# Design review: an antibody Fv against an acyl carrier protein

The target was an acyl carrier protein from Pseudonocardiaceae, possibly one domain of a longer chain. The binder was an antibody Fv.

Target sequence: MSTIKDRLAELLHDDFGIPRAELAANGTFEELDVDSLVLVELALKIKKEWGVLLAEGELEPTHTLDDAAALVGARAKGVAV

Starting design: VH: QVQLVQSGAEVKKPGSSVKVSCKASGGSSSSSVLSWVRQAPGQGLEWMGWIFTDFGHTNYAQKFQGRVIITADESSNTAYMELNSLKSEDTAVYYCAKRIRERNPETGRIIYYGILIWGQGTMVTVSS VL: DIVLTQTPLSLPVSLGDQASISCRSSQSLLYSRGGNSLHWYLQKPGQSPKLLIYKVSNRASGVPDRFSGSGSGTDFTLKISRVEAEDLGVYFCSQMVSVSYETFGAGTKLELK

The predicted pose of the binder on its target:
Amino acid sequence: MSTIKDRLAELLHDDFGIPRAELAANGTFEELDVDSLVLVELALKIKKEWGVLLAEGELEPTHTLDDAAALVGARAKGVAV
Amino acid sequence: QVQLVQSGAEVKKPGSSVKVSCKASGGSSSSSVLSWVRQAPGQGLEWMGWIFTDFGHTNYAQKFQGRVIITADESSNTAYMELNSLKSEDTAVYYCAKRIRERNPETGRIIYYGILIWGQGTMVTVSS
Amino acid sequence: DIVLTQTPLSLPVSLGDQASISCRSSQSLLYSRGGNSLHWYLQKPGQSPKLLIYKVSNRASGVPDRFSGSGSGTDFTLKISRVEAEDLGVYFCSQMVSVSYETFGAGTKLELK
Repeated sequence: MSTIKDRLAELLHDDFGIPRAELAANGTFEELDVDSLVLVELALKIKKEWGVLLAEGELEPTHTLDDAAALVGARAKGVAV
Repeated sequence: QVQLVQSGAEVKKPGSSVKVSCKASGGSSSSSVLSWVRQAPGQGLEWMGWIFTDFGHTNYAQKFQGRVIITADESSNTAYMELNSLKSEDTAVYYCAKRIRERNPETGRIIYYGILIWGQGTMVTVSS
Repeated sequence: DIVLTQTPLSLPVSLGDQASISCRSSQSLLYSRGGNSLHWYLQKPGQSPKLLIYKVSNRASGVPDRFSGSGSGTDFTLKISRVEAEDLGVYFCSQMVSVSYETFGAGTKLELK
């Protein structure tokens, strides 16, 4: 079963071109060179994938892949805890 | 090549509304962000808001919050900007303008350039 | 709000002159390592604006190499090495660092003396 983190990593790699090695290093979105509109698009894809609504600014440039996965996991129904 | 064609000029009375259309043509399938920018006579550019057309998600400048509605119809490749409660200060040329989502060939990463493609503009005159 | 201040507001030149236009931001525009979301547009009389330079220093397709951009953080410059008649018009800088909004400078009119 794919974790939320694994699916987010796939989205970032497949849809945004971020190398897997950089995702594995768990850098911030700023360190991954994710610009502001890319970050908005990521939040919209998260909503489409999990039905999770992240308010404006909840995903920040200082967040990591782990931080994003934690936000999604905390809000998604049906995720085993 | 992508082109943005806007609806024709309009003359409106104070207190009324205007709805400007912006149709994309020329085979574009890559656009995901469309902005509306206005320019009062002899003045600079003022951003009003944008829409992620694939998602229908909008963001509005605070000055226009509550008065502006930006929408998109994916089936017709047409976006709309509606401005309500018009005042004489709203007399301006209204532009739709498109950011292109592209993969940077050097880094492989997705980037949004500045506004690459502008519509021809729509003059809206608000007078009694 | 981020305020972009352009100087000068009017720049009279002779053809062949070097021109320099400044855009100063009230806050840093550095979003990511090595990147700033500062763009330049040219609006010729009676026309829509056109993208000239994106992300500080990258020329848009078809823009001559006499145009160059530089700067970082809060201070940015557009240079034209030799002004031609087709370069006359109003230059705007813009930014979109925040997901919230885009702003424009007031413009710099490049005009003949």

The site combined a helical stretch carrying S36, L37, V38, V40, E41 and L44 with the D15–P19 segment and the acidic residues E22, D33, D35 and E56. Target residues appear without a prefix, while H: and L: mark the binder's heavy and light chains. Numbering is sequential along each chain and follows no antibody scheme.

None of these binders was made or assayed, so all structures and binding effects are predictions. Each trial made one substitution in the current lead, initially the starting design, and was judged against that lead.

## The heavy-chain aromatics

Trial 1 made H:F55→S in CDR-H2, and the modelled interaction got weaker. The phenylalanine had rested against L44, which the small, polar serine hardly reached, so lost hydrophobic cover was the likely cause. L:S32 also lost its hydrogen bond and packing with D33.

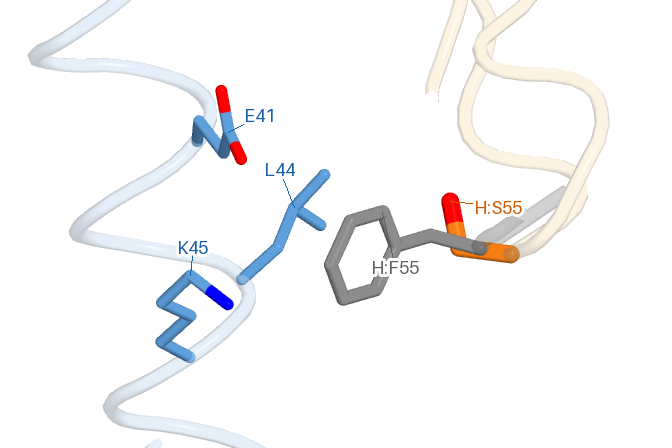
H:F55→S, with the old side chain in gray, the new one in orange and target residues E41, L44 and K45 in blue. In every panel, a dashed line is a polar contact in that particular model; the text goes by what most predictions agree on, which may be fewer bonds.

In trial 2, H:Y112→F in CDR-H3 was computed to be unfavorable. The tyrosine had lain against L37 and V38 and hydrogen-bonded to E41, whereas the phenylalanine met D35 instead. Among other shifts, H:R101 traded its packing against E41 for contact with F16. The hydroxyl may therefore have positioned the ring as well as supplying a bond.

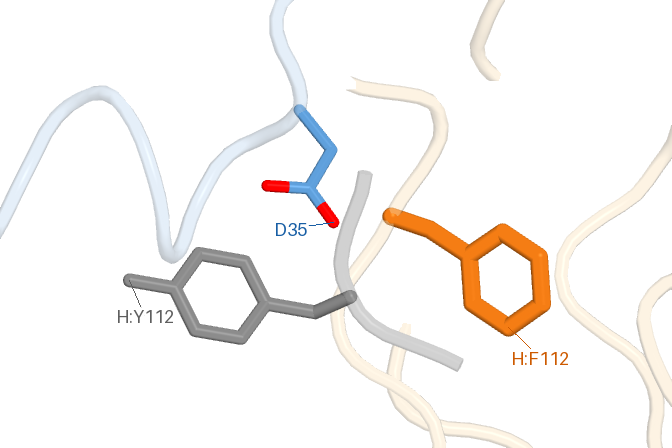
H:Y112→F near D35, with the old binder laid onto the new pose.

With H:F52→I in CDR-H2, the design in trial 3 was predicted to bind far more weakly. The ring had spanned L37, V40, E41 and L44, and isoleucine kept only L44. A branched aliphatic side chain, although hydrophobic, apparently could not cover this helix face as a broad ring did.

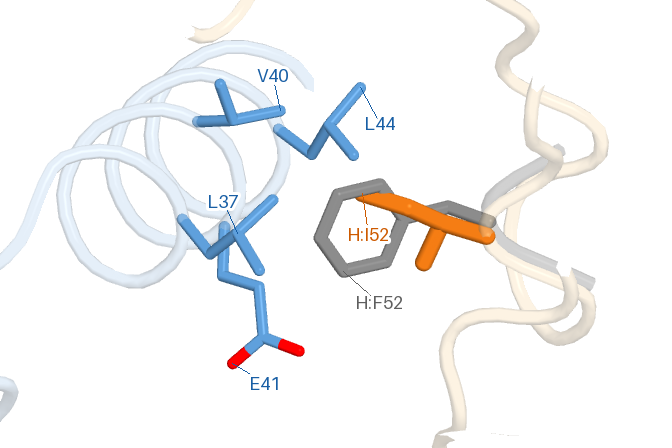
H:F52→I beside L37, V40, E41 and L44.

Trial 4 tried H:F55→L, and the predicted effect was negative. Leucine still leaned on L44, so the local contacts did not explain the result, although L:V99 lost V40 and E56 and L:S32 stopped packing against D33. Together with the serine result, this suggested a preference for a large aromatic side chain.

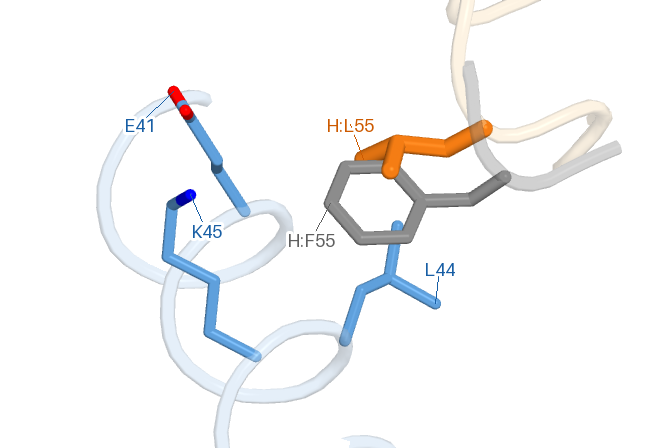
H:F55→L beside E41, L44 and K45.

## CDR-L3 and the CDR-H3 arginines

L:S98→N, the CDR-L3 substitution of trial 5, left predicted binding about the same, and the current lead stayed. Serine had only grazed S36, and asparagine found no lasting partner. L:V99 lost its contact with E56 at no evident cost.

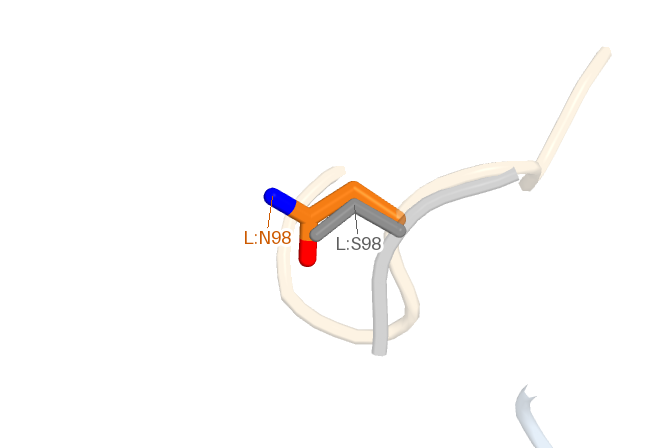
L:S98→N, with no target residue close enough to be drawn.

Trial 6 introduced H:R101→H in CDR-H3, which was computed to be strongly unfavorable. Arginine had lain along E41, formed a salt bridge with it and hydrogen-bonded to the D15 backbone. Histidine, shorter and mostly neutral, held no stable contact. The backbone bond between H:I110 and F16 also went, as did the contacts of H:Y112 with L37 and E41, suggesting that the damage spread through the loop.

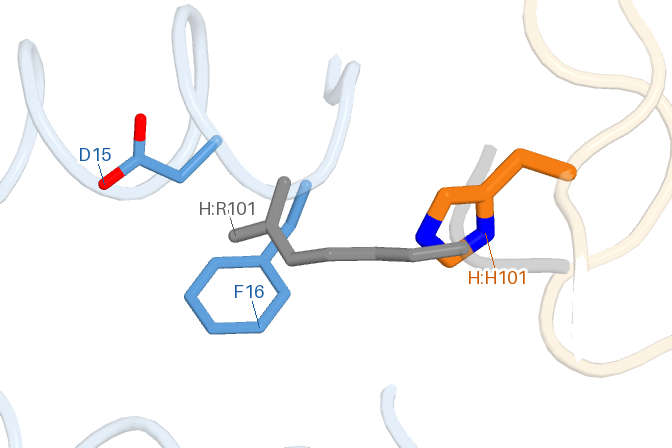
H:R101→H near D15 and F16, with the old binder laid onto the new pose.

In trial 7, H:R109→E in the same loop was expected to hurt binding. Arginine had made a salt bridge with E22 and a hydrogen bond to the L32 backbone, while glutamate merely brushed G17. An acid could replace neither interaction and was probably repelled by E22. Neighboring contacts rearranged too, with H:I110 gaining G17 but losing its backbone bond to F16.

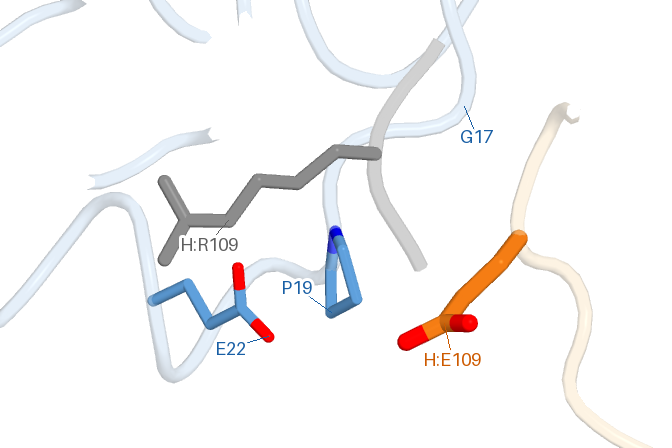
H:R109→E near G17, P19 and E22, with the old binder laid onto the new pose.

Trial 8 placed L:V97→H in CDR-L3, and the modelled interaction was essentially unchanged. Valine had been at the very edge of contact with S36, and histidine engaged nothing consistently. L:S32 let go of D33 and L:Y31 stopped packing against D35, which suggested that those contacts contributed little.

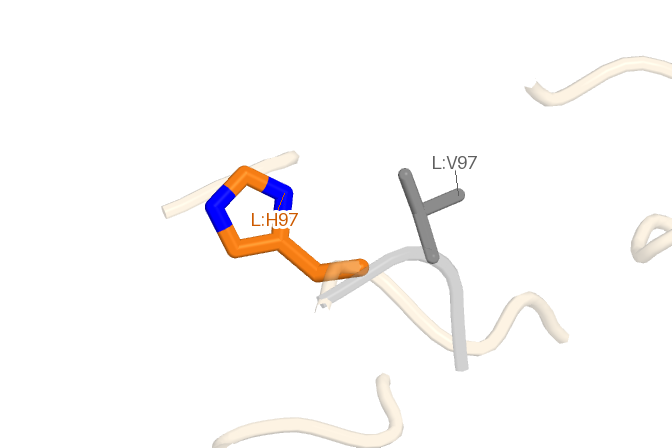
L:V97→H, with no target residue near enough to be shown.

At the same position, L:V97→P in trial 9 was also computed to be neutral. Proline settled against D35 and L37, and its backbone hydrogen-bonded to S36. These gains may have been offset by lost packing between L:S32 and D33 and between L:V99 and E56. Neither substitution of L:V97 was kept.

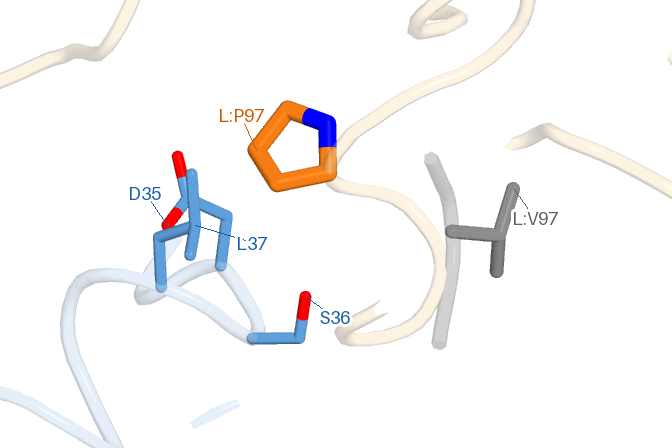
L:V97→P near D35, S36 and L37, with the old binder laid onto the new pose.

## CDR-H3 around D35 and E41

Trial 10, H:I111→V, made no appreciable difference to predicted binding and was not retained. Both side chains only skimmed D35, so the deleted carbon probably had little role at the interface.

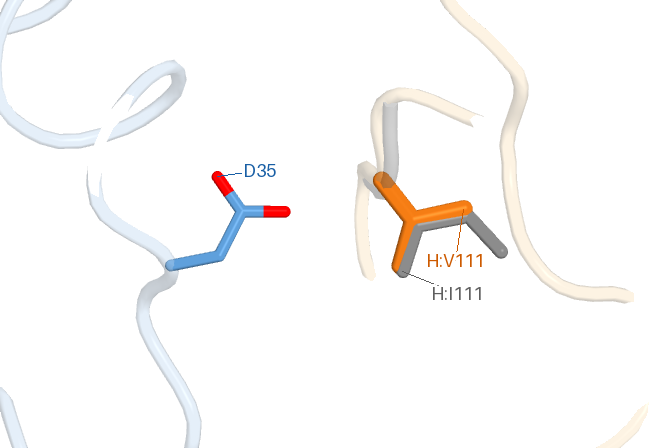
H:I111→V beside D35.

The modelled interaction got weaker with H:R101→L in trial 11. Leucine lay only marginally against D15, without the backbone hydrogen bond or the E41 salt bridge, and H:Y112 again lost its bond to E41. Both replacements at this position pointed to a need for arginine's reach and charge. Leucine may have cost less than histidine because the bond between H:I110 and F16 survived.

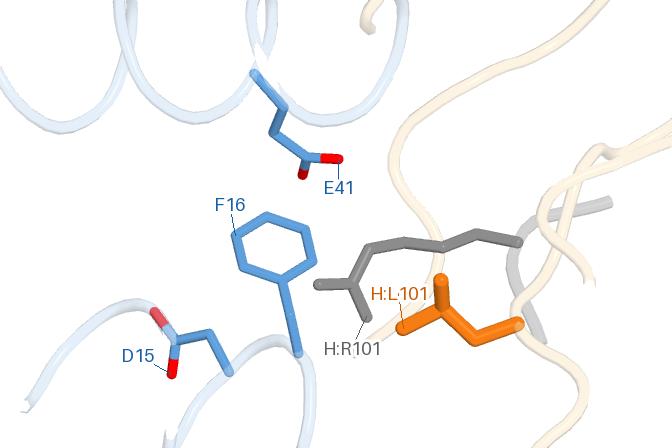
H:R101→L beside D15, F16 and E41.

Trial 12 made H:Y112→N, with a negative predicted effect. Asparagine gave up L37, V38 and E41 for faint contact with D33 and D35, and H:R101 lost its bond to D15. A new salt bridge between L:K55 and D33 did not make up the difference. Since neither a plain ring nor a small polar group matched tyrosine, the position seemed to need ring and hydroxyl together. The starting design remained the current lead.

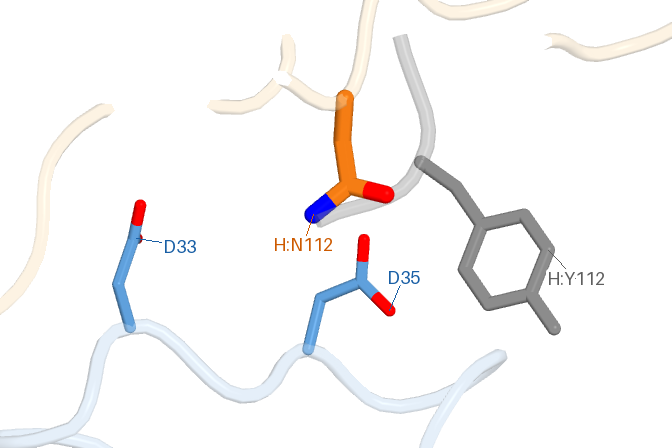
H:Y112→N near D33 and D35, with the old binder laid onto the new pose.

## The CDR-L1 edge

In trial 13, the design carrying L:Y31→I was predicted to bind more tightly and became the current lead. Tyrosine had hydrogen-bonded to the backbone of V34 and D35 and lain against those residues, S36 and P61. Isoleucine scarcely reached E30 and P61, and L:S32 lost its hold on D33. The contacts did not explain the gain. The bulky tyrosine might have constrained how the rest of the Fv sat, but that remained conjecture.

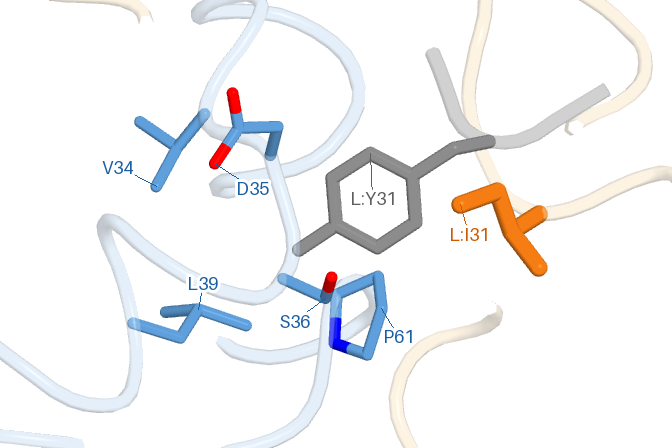
L:Y31→I beside V34, D35, S36, L39 and P61.

## CDR-H3 around F16 and E22

Trial 14 added H:R109→K, and the modelled interaction got stronger. Lysine preserved the E22 salt bridge and the hydrogen bond to the L32 backbone, and it also nestled against I18 and L32. Elsewhere, L:R33 lost contact with E31. Read alongside the glutamate result, this suggested that positive charge mattered here and that lysine's slimmer end better suited the adjoining hydrophobic surface. The substitution joined L:Y31→I in the current lead.

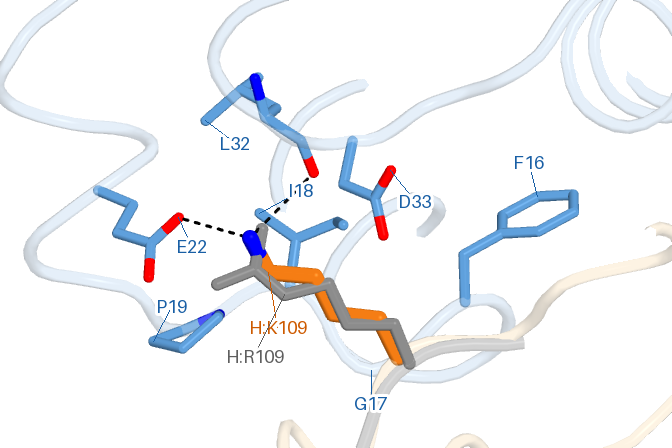
H:R109→K among target residues including I18, P19, E22 and L32.

For H:I110→V in trial 15, the predicted effect was negligible, and isoleucine stayed. Valine kept both the packing against F16 and the hydrogen bond between the two backbones, so either branched hydrophobic residue seemed adequate. A backbone hydrogen bond from L:M96 to S36, seen in the starting design, reappeared without evident benefit.

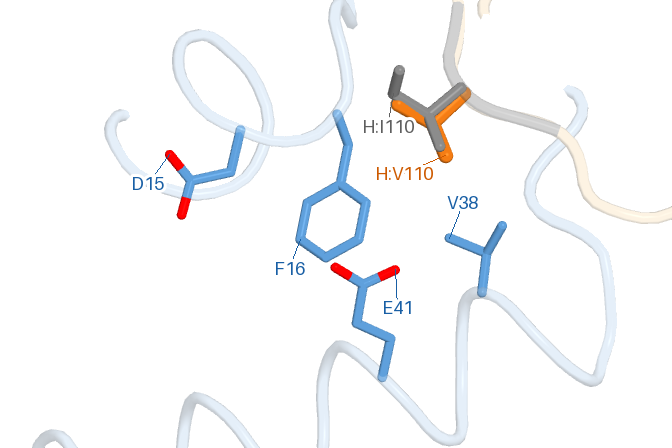
H:I110→V beside D15, F16, V38 and E41.

## CDR-L3 around S36 and E56

L:S100→N, in trial 16, was expected neither to help nor to hurt. Serine had been loosely adjacent to S36, L37, V40 and E56, while asparagine sat against E56. Contacts also formed between H:H57 and E56, L:I31 and E30, and L:R33 and E31. Such packing against flexible acidic side chains may have been worth little.

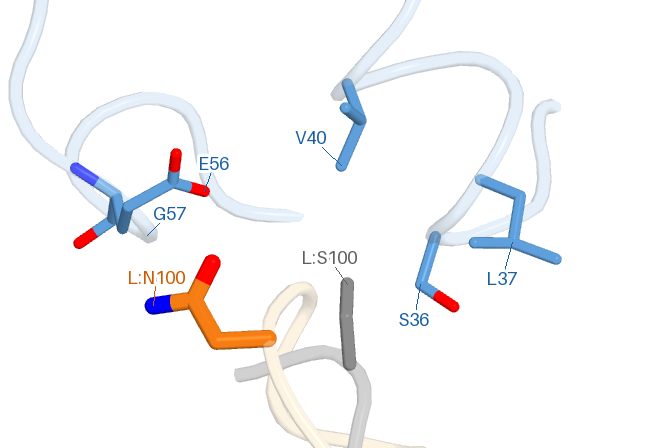
L:S100→N beside S36, L37, V40, E56 and G57.

Trial 17 made L:S100→G, and the modelled interaction held about level. Glycine exchanged serine's glancing contacts for a backbone hydrogen bond to S36. Meanwhile H:R101 came close to the like-charged K45, which may have cancelled any gain. Neither substitution of L:S100 was carried forward.

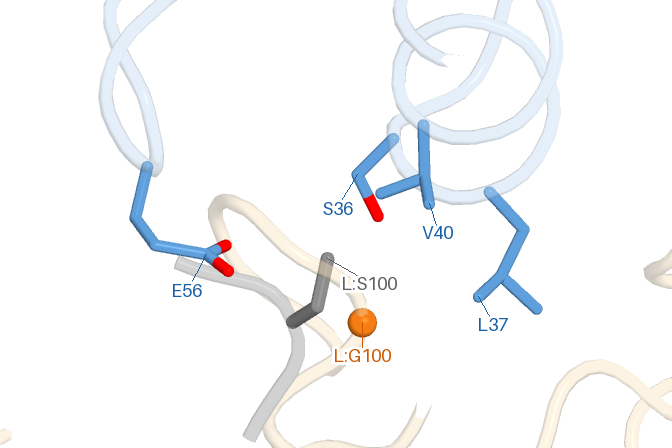
L:S100→G beside S36, L37, V40 and E56.

## The whole interface

The best design overall carried L:Y31→I and H:R109→K. It was predicted to bind more tightly than the starting design, and its interface was modelled with confidence.

Final design: VH: QVQLVQSGAEVKKPGSSVKVSCKASGGSSSSSVLSWVRQAPGQGLEWMGWIFTDFGHTNYAQKFQGRVIITADESSNTAYMELNSLKSEDTAVYYCAKRIRERNPETGKIIYYGILIWGQGTMVTVSS VL: DIVLTQTPLSLPVSLGDQASISCRSSQSLLISRGGNSLHWYLQKPGQSPKLLIYKVSNRASGVPDRFSGSGSGTDFTLKISRVEAEDLGVYFCSQMVSVSYETFGAGTKLELK

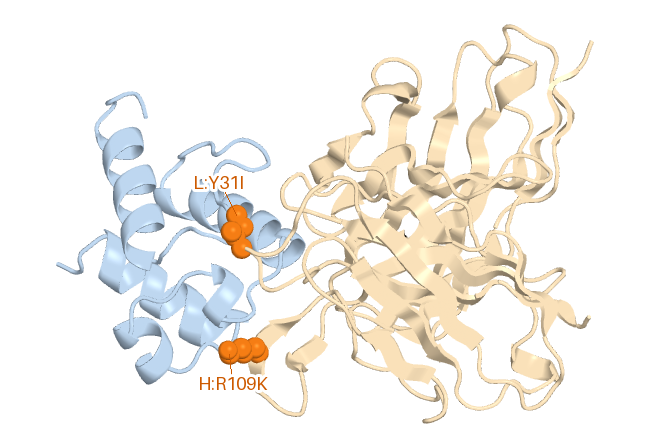
The final complex, with the target in pale blue, the binder in pale orange and the side chains from L:Y31→I and H:R109→K as orange spheres.

Over the helix face formed by L37, V40 and L44, the predictions favored broad aromatic cover. Phenylalanine was preferred at H:F52 and H:F55, with the larger penalty for replacing H:F52. H:V33, H:W50, H:H57 and L:M96 also lined this face in the final model, although they were never varied.

In CDR-H3, the predictions favored side chains matched to the target's acids: arginine at H:R101 to link E41 with the D15 backbone, tyrosine at H:Y112 to bond to E41 while covering L37 and V38, and lysine at H:K109 to pair with E22 beside I18 and L32. At H:I110, either isoleucine or valine preserved the backbone pairing with F16.

On the light chain, isoleucine was favored over tyrosine at L:I31, for reasons that stayed unclear, and extra CDR-L3 contacts brought no predicted gain. The predictions argued against shrinking the CDR-H2 phenylalanines, removing the ring or hydroxyl of H:Y112, replacing H:R101 with a shorter, uncharged residue, or placing an acid opposite E22.